Stepwise redesign of a minibinder against an L,D-transpeptidase catalytic domain

The target is the L,D-TPase catalytic domain-containing protein from Pseudonocardiaceae.

Target sequence: MSSIRARASAVTALAMTAFGLVATPALASAARTPCDTAARACVDLNTQQAWLQHNGIIDYGPVPVRTGRPEAPTDPGTFRVTFKDLHHVSTIFNNAPMPYSVFFNGGDAFHEGSLTDPSHGCVHLSTAAAQTFFSTLQPSDEVQVVTG
Starting binder, 76 residues: DLADALAALMGQYSPTELYEAMKELVKRRGIKGKISDEAQDKILRAFLKENGISKKNMPALKEFFIQFLKARQSRP

The two are predicted to dock like this:
């Protein structure tokens, strides 16, 4: 004779309420380039990146670039594509190959080249990016080179 | 301006065709370095005649040729 009342302690299960992620629609900027909407090609010297865009909408990129060394910098500014040469060689640089060249500022072009070694003023691209820039850019297209 | 010059030339010729024709022109004439403005004008007048390009397009063609000559000094 002695009833020991064992009170069952209710273990309160902490229901982790999944905070509903309200997916704010990513603003359709999908990141804007640092260039004006008039630019067909955009180069950022600070980030060493480039894009193709049309009316401010990113068509391609960011892709890595390698621009001019301090002694031969890639000039910032607004330029236009002058011409394209699939198999260009630089005669003053010992016939250095410049595959997929898209010229925009005198002797400076986008072309396939090293992404680790600085250029003499050109914008080096990977092979895939150089092919895409070459096939997309047309003479008179605007090229902007910006400092961020 | 260069954009207007390119637009005028693109109405008659593709920029690629014009570029390749200028490569052949400098090769044919043995041009390896700088040439005087007078020599440029003479060469380009002959080029206009050979290719049926209107003389009104001489300023556009000269600007394109100056950019072509600069690209021969390309900085890889």
């Amino acid at each position: 004779m002695s009833s020991i009342r064992a009170r069952a302690s209710a273990v309160t299960a902490l229901a982790m309420t999944a905070f509903g992620l309200v997916a704010t629609p990513a603003l359709a900027s999908a990141a804007r380039t640092p260039c004006d909407t008039a630019a067909r090609a955009c180069v950022d010297l600070n980030t060493q990146q480039a894009w193709l865009q049309h009316n401010g909408i990113i068509d391609y990129g960011p892709v890595p670039v390698r621009t001019g060394r301090p002694e031969a910098p890639t000039d910032p500014g607004t330029f236009r594509v002058t011409f394209k040469d699939l198999h260009h060689v630089s005669t003053i640089f010992n016939n250095a190959p410049m595959p997929y060249s898209v010229f925009f500022n005198g002797g400076d072009a986008f072309h396939e080249g090293s992404l680790t070694d600085p250029s003499h003023g050109c914008v080096h691209l990977s092979t895939a990016a150089a092919q895409t820039f070459f096939s997309t850019l047309q003479p008179s297209d605007e090229v902007q080179v910006v400092t961020g | 301006d260069l954009a207007d010059a390119l637009a005028a030339l693109m109405g008659q010729y593709s920029p690629t065709e014009l570029y390749e024709a200028m490569k052949e022109l400098v090769k044919r004439r043995g041009i390896k370095g700088k040439i005087s403005d007078e020599a440029q004008d003479k060469i380009l007048r002959a080029f206009l005649k050979e290719n049926g390009i209107s003389k009104k397009n001489m300023p556009a063609l000269k600007e394109f040729f100056i950019q072509f000559l600069k690209a021969r000094q390309s900085r890889p």

Every structure and every verdict on binding below was computed by structure prediction; none was measured.

Step 1. The first mutations were Y19L, A71L and R75F. The predicted affinity of the triple variant, set against the parent (here the starting design), came out behind, so the parent stayed. In the parent, binder Tyr19 on helix 2 packed on target Phe83 and Asp85 and hydrogen-bonded to Asp85. Ala71 on helix 4 sat against Phe83 and Phe103, and Arg75 in the C-terminal tail formed a salt bridge with target Asp108. The variant had no reliable pose, so its new contacts can't be read. A likely factor is lost polar chemistry, since neither Leu19 nor Phe75 can replace those side-chain interactions with the aspartates.

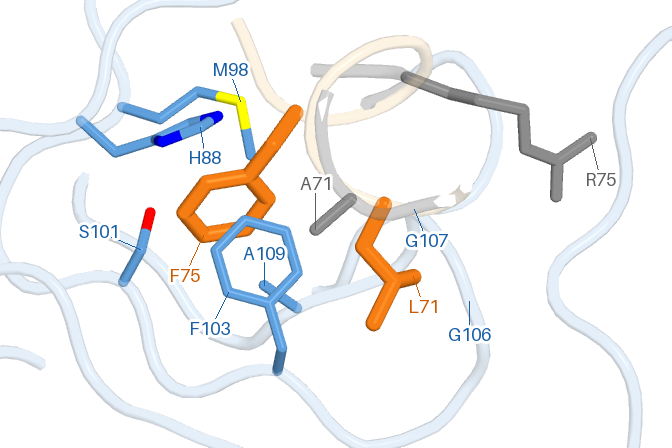
R75F and A71L laid onto the earlier pose, near target His88, Met98, Phe103 and Gly107, with the old side chains gray, the new ones orange and the target's residues blue. Throughout, dashed lines are the polar contacts of just the one model drawn; the description keeps to bonds found in a majority of the models.

Step 2. K23M, K70P and S74F were made together on the same parent. They were predicted to make binding weaker, and none was kept. Binder Lys23, on helix 2, had formed a salt bridge with target Asp85. Lys70, on helix 4, lay against Gly106, and Ser74, just past that helix, hydrogen-bonded to His88 and packed on Met98, Phe103 and Gly107. The model did not settle on a placement for the variant. Methionine has no charge to offer Asp85, which probably contributed, but the three effects can't be separated.

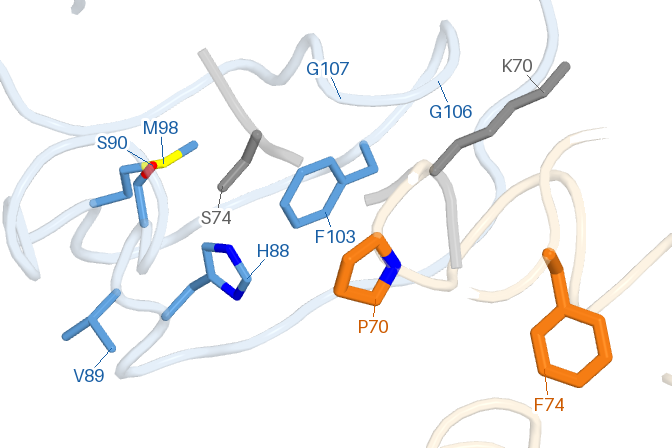
S74F and K70P laid onto the earlier pose, near target His88, Ser90, Met98, Phe103 and Gly106.

Step 3. The next mutations were F64V, A71E and P76E. With all three in place, the binder was predicted to underperform the parent, which remained the starting design. Binder Phe64 and Ala71, both on helix 4, had packed on target Phe83, and Ala71 also touched Phe103. Pro76, the last residue, rested on Ser90, Phe93, Ala96 and Met98, while its backbone hydrogen-bonded to His120. No dependable pose came back. The probable problem is polarity: two of the new side chains are acids facing largely hydrophobic surroundings.

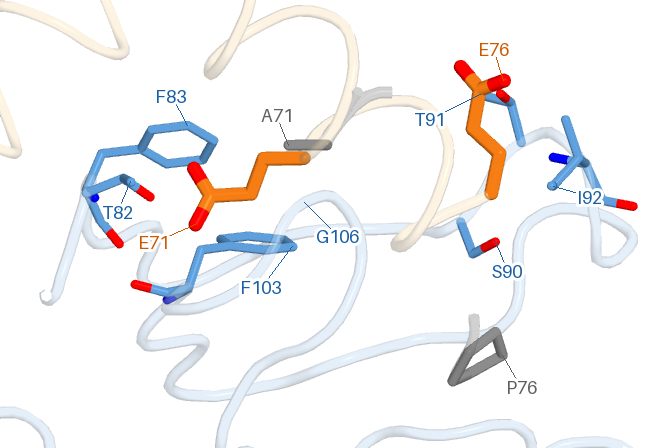
P76E and A71E laid onto the earlier pose, near target Phe83, Ser90, Ile92 and Phe103.

Step 4. R29G, R75H and P76F followed. The complex with the target was predicted to be less stable, and the parent was unchanged. Binder Arg29, on helix 2, had no lasting contact with the target. Arg75 had its salt bridge with target Asp108 and also hydrogen-bonded to the backbone of Pro73 and His120; Pro76 filled the site beside Phe93, Ala96 and Met98. The variant's own contacts were too uncertain to interpret. Histidine is shorter than arginine and mostly uncharged at neutral pH, so a weakened pairing with Asp108 is a plausible cause.

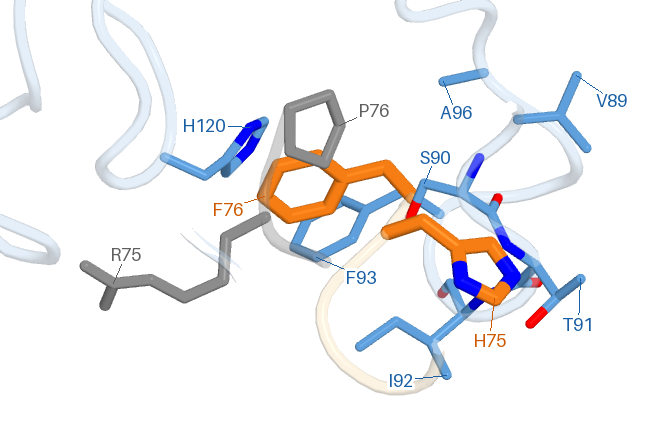
R75H and P76F laid onto the earlier pose, near target Ser90, Phe93, Ala96 and His120.

Step 5. Q73E was tried alone. The binder's grip on the target was thereby loosened, according to the prediction, and the mutation was dropped. Gln73 sits near the end of binder helix 4 and packed on target Ile92. Glutamate is almost the same size but carries a negative charge. The variant's pose was not trustworthy, and the parent's contacts alone don't explain why so modest a change should cost binding.

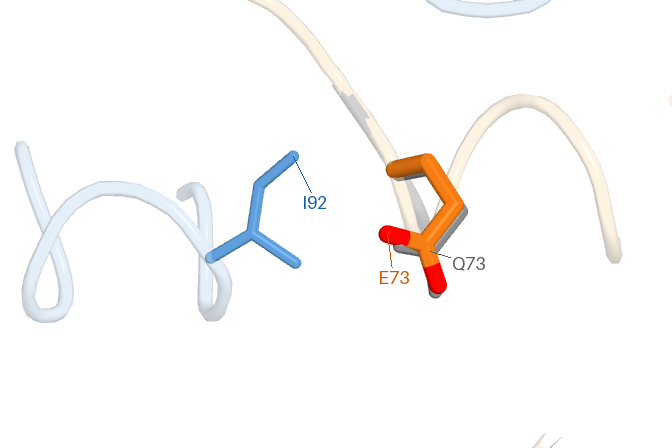
Q73E beside target Ile92.

Step 6. R75H was made as a single mutation. The variant's predicted affinity, set against the parent, came out behind, and Arg75 was retained. With no companion mutations, the loss belongs to this change. In the parent, Arg75 reached target Asp108 through its charge and packed on His120, while its backbone hydrogen-bonded with Gly107 and Cys122. The histidine variant gave no firm pose. The likeliest explanation is that histidine is a poor stand-in for arginine's full positive charge opposite Asp108.

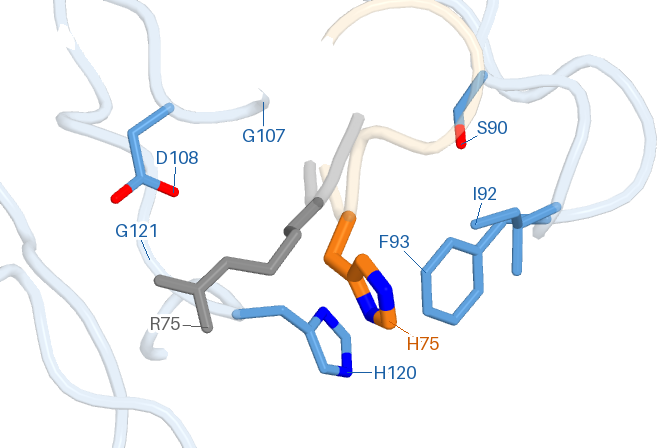
R75H near target Phe93, Asp108 and His120.

Step 7. T16N, on binder helix 2, was the only mutation. It was predicted to make binding stronger, and it became part of the new parent. Neither Thr16 nor Asn16 held a steady contact with the target. The changes lay nearby: Pro15 moved from target Pro139 onto Phe83 and Asp85, and Phe64 gained Thr82, while Ala3 lost Arg80 and Tyr19 lost its packing on Phe83. These gains and losses roughly cancel, so the contacts don't account for the improvement.

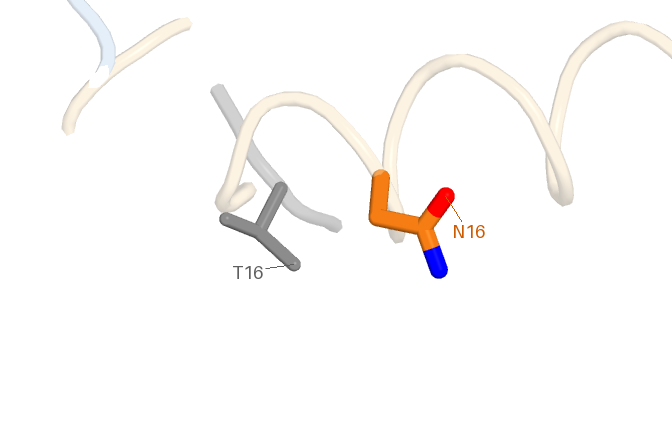
T16N, with the old binder laid onto the new pose; no target residue is close enough to be drawn.

Step 8. A39E, Q73E and S74A were added to the T16N parent. With them in place, the binder was predicted to outbind the parent by a wide margin, and all three were carried forward. Residue 39, on helix 3, touched nothing on the target before or after. Glu73 still packed on target Ile92. Ala74 gave up serine's hydrogen bond to His88 but kept its backbone bond to Ser90 and its packing on Met98, Phe103 and Gly107. Elsewhere, the Asn16 side chain now hydrogen-bonded to the backbone of target Lys84. Small, apolar alanine probably suits the Met98 and Phe103 surface, but the gain can't be assigned to any one mutation. Q73E had looked harmful alone on the starting design, so its effect may depend on context.

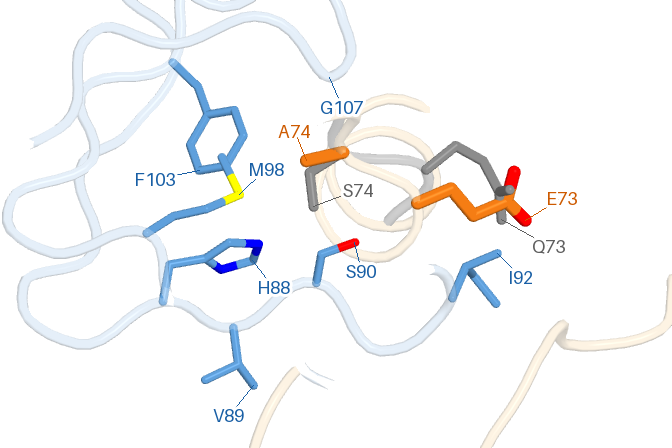
S74A and Q73E near target His88, Ser90, Ile92, Met98 and Phe103.

Step 9. P15N, F68H and P76F were combined on the new parent. The complex was predicted to be far less stable, and the parent stood. Binder Pro15, at the start of helix 2, had packed on target Pro139. Phe68, on helix 4, made only marginal contact with Phe83, and Pro76 held its place among Phe93, Ala96 and Met98. The variant could not be placed with confidence. Asn15 and His68 are both more polar than the residues they replaced, which may suit Pro139 and Phe83 less well.

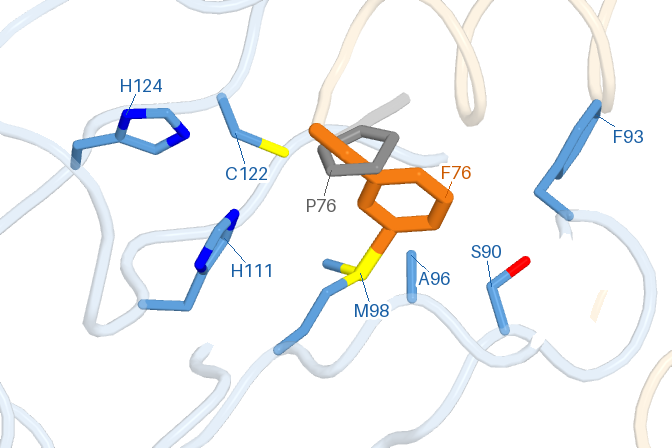
P76F near target Ser90, Phe93, Ala96 and Met98.

Step 10. L2A, A7L and P15A came next. The binder's grip was predicted to be tightened, and all three joined the parent. Residue 2 had no steady contact in either form. On helix 1, Ala7 had touched nothing, whereas Leu7 packed on target Arg80 and Ser140. Ala15 kept the contact with Pro139. Met10 and Gln67 both gained packing on Thr82, and the Gln67 side chain hydrogen-bonded to the backbone of Gly106. The larger leucine probably helps by covering more of the target, though the three contributions were not separated.

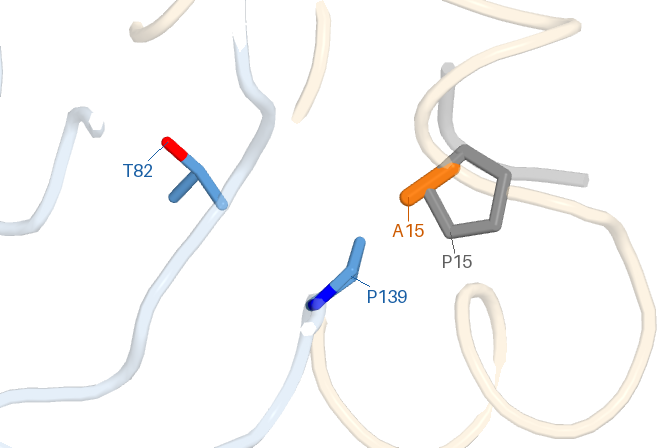
P15A near target Thr82 and Pro139.

Step 11. L7N, F68L and K70E were tested on this parent. The variant's predicted affinity came out far behind, and none was kept. Leu7 had been packing on target Arg80 and Ser140, Phe68 grazed Phe83, and Lys70 lay against Gly106. No clear pose emerged. Asparagine is smaller and more polar than leucine, so lost packing at position 7 is one plausible cause; the other two mutations may matter as much.

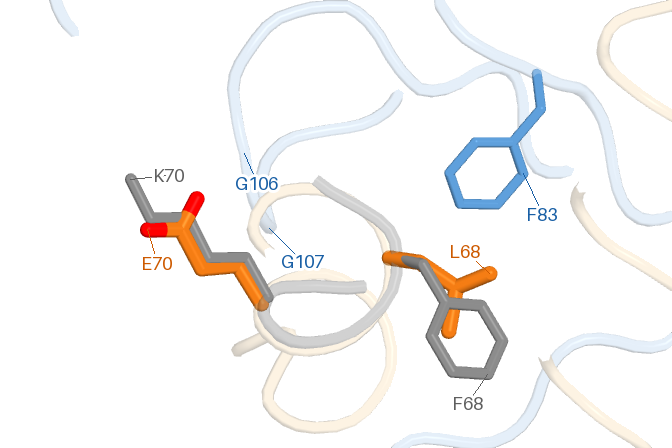
K70E and F68L near target Phe83, Gly106 and Gly107.

Step 12. Q12K, N57D and R72L were made together. They were predicted to make binding no different, and the parent was left as it was. Residues 12, on helix 1, and 57, on helix 4, had no steady target contact before or after. Leu72 lost arginine's packing on target Thr91 but kept the backbone hydrogen bonds to it, and Gln67 lost its packing on Thr82. So small a change in contacts fits an even result, though opposing effects could also be hidden in it.

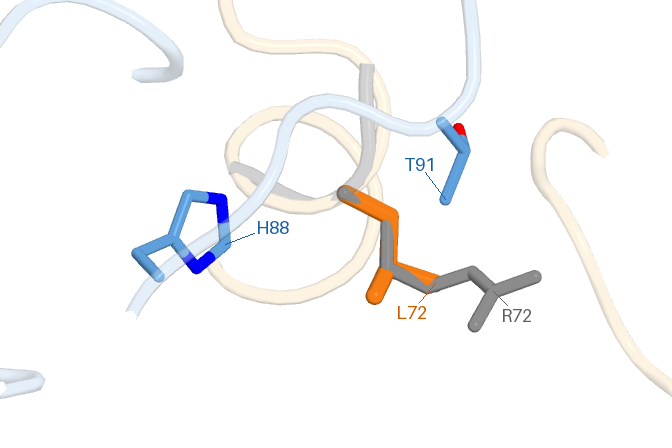
R72L near target His88 and Thr91.

Step 13. M10L, Q67E and R75Y were the next set. With them, the binder was predicted to underperform the parent badly, and they were discarded. Met10 had packed on target Thr82 and Ser140, and Gln67 on Thr82 and Phe83 as well as bonding to the Gly106 backbone. Arg75, in this parent, packed on Phe93 and His120 and no longer showed the salt bridge with Asp108. The variant's pose was unclear. Replacing neutral Gln67 with a charged acid may have disturbed its hydrogen bond, but the blame can't be divided.

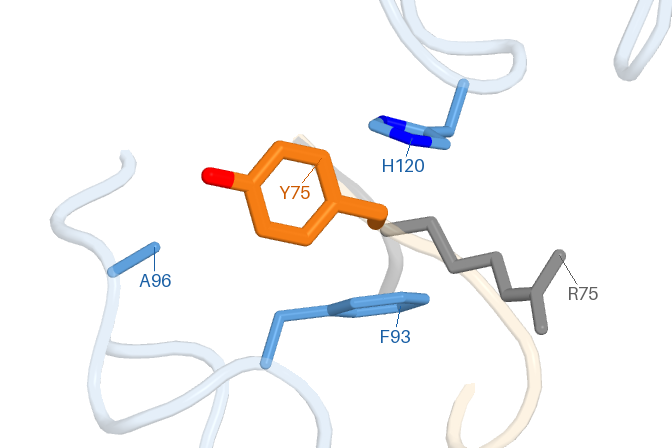
R75Y near target Phe93, Ala96 and His120.

Step 14. A15E, K70R and P76A were tried. The complex was predicted to be much less stable, and the parent did not change. Ala15 had packed on target Pro139, Lys70 on Gly106, and Pro76 on Ser90, Phe93 and Met98. The new contacts could not be resolved. K70R preserves the positive charge, so a likelier problem is Glu15, which sets a long, charged side chain against apolar Pro139.

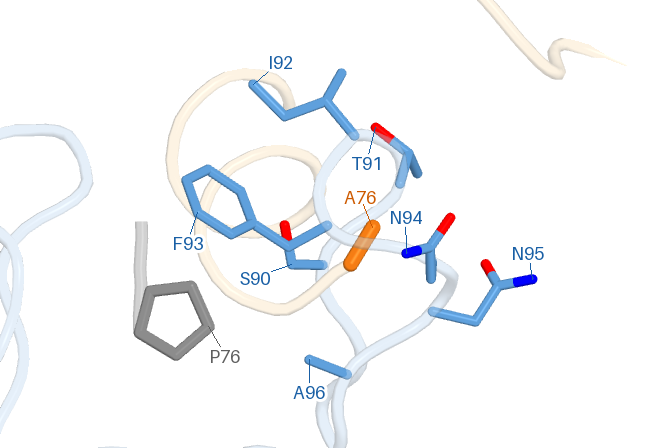
P76A laid onto the earlier pose, near target Ser90, Ile92, Phe93 and Ala96.

Step 15. R72L was made by itself. The binder's grip was predicted to be greatly loosened, and Arg72 stayed. As in Step 12, Leu72 kept its backbone hydrogen bonds to target Thr91 and lost the side-chain packing. Here, however, Asn16 also lost its hydrogen bond to the Lys84 backbone, which had survived in Step 12. That may explain part of the difference, but the contacts don't fully reconcile the two results.

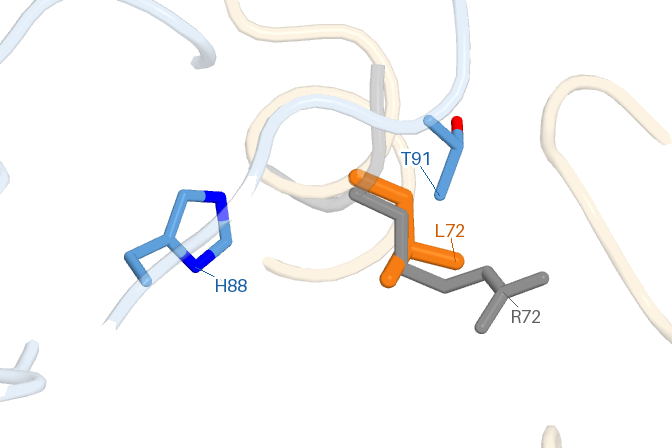
R72L near target His88 and Thr91.

Step 16. A15Q, N16W and R72H were the last mutations. The variant's predicted affinity, set against the parent, came out far behind, and none was adopted. Ala15 had packed on target Pro139, the Asn16 side chain had bonded to the Lys84 backbone, and Arg72 had held Thr91. The variant had no convincing pose. Tryptophan is far bulkier than asparagine and may not fit where Asn16 sat, although the other two changes could share the cost.

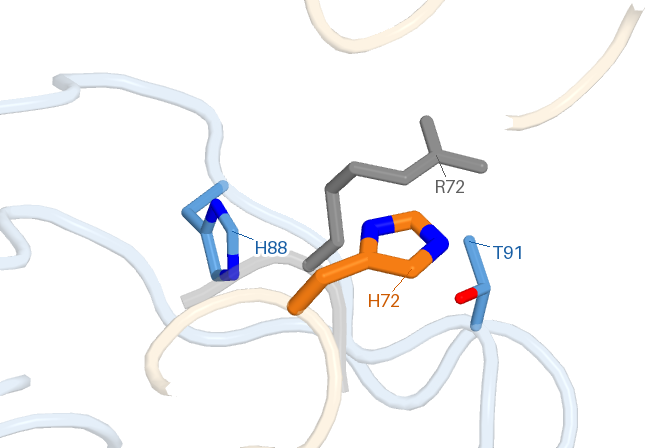
R72H near target His88 and Thr91.

The best design overall was therefore the parent from Step 10, which carries L2A, A7L, P15A, T16N, A39E, Q73E and S74A and is predicted to bind far better than the starting design.

Final binder: DAADALLALMGQYSANELYEAMKELVKRRGIKGKISDEEQDKILRAFLKENGISKKNMPALKEFFIQFLKAREARP

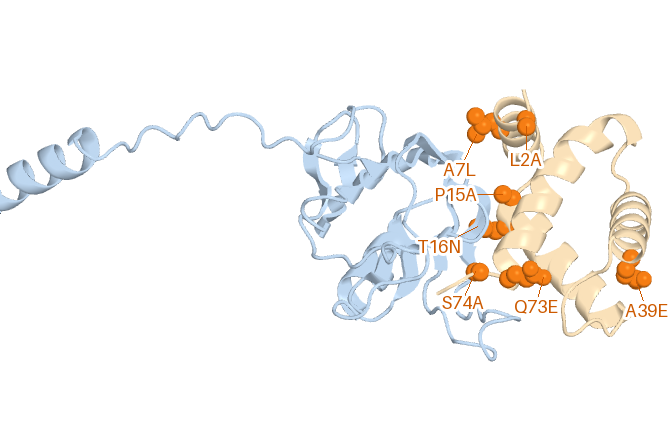
The whole final complex, with the target pale blue, the binder pale orange and the side chains that differ from the start as orange spheres.

What the predictions favor is a binder that meets this target's mixed surface with matching chemistry. Around target Asp85, they favor Lys23 for its charge and Tyr19 for its hydrogen bond, though each was replaced only in a group. Asn16 has firmer support, since T16N helped alone. Against Pro139, position 15 appears to want a small, apolar residue: proline and alanine both served, while Asn, Glu and Gln appeared only in losing sets. Leucine at position 7 adds useful packing on Arg80 and Ser140.

On helix 4, the safest course is to keep Phe64, Phe68 and Ala71 near Phe83, neutral Gln67 near Thr82 and Gly106, and Lys70 beside Gly106. Arg72 is best kept too, although R72L gave conflicting results. Position 73 accepted Glu only in company. In the tail, a small Ala74 suits Met98 and Phe103, and Arg75 deserves protection because R75H hurt alone. Pro76 should stay: Glu, Phe and Ala there all fell in losing combinations. The main things to avoid are acids facing the hydrophobic patches, lost positive charge near Asp85, and bulk at position 16.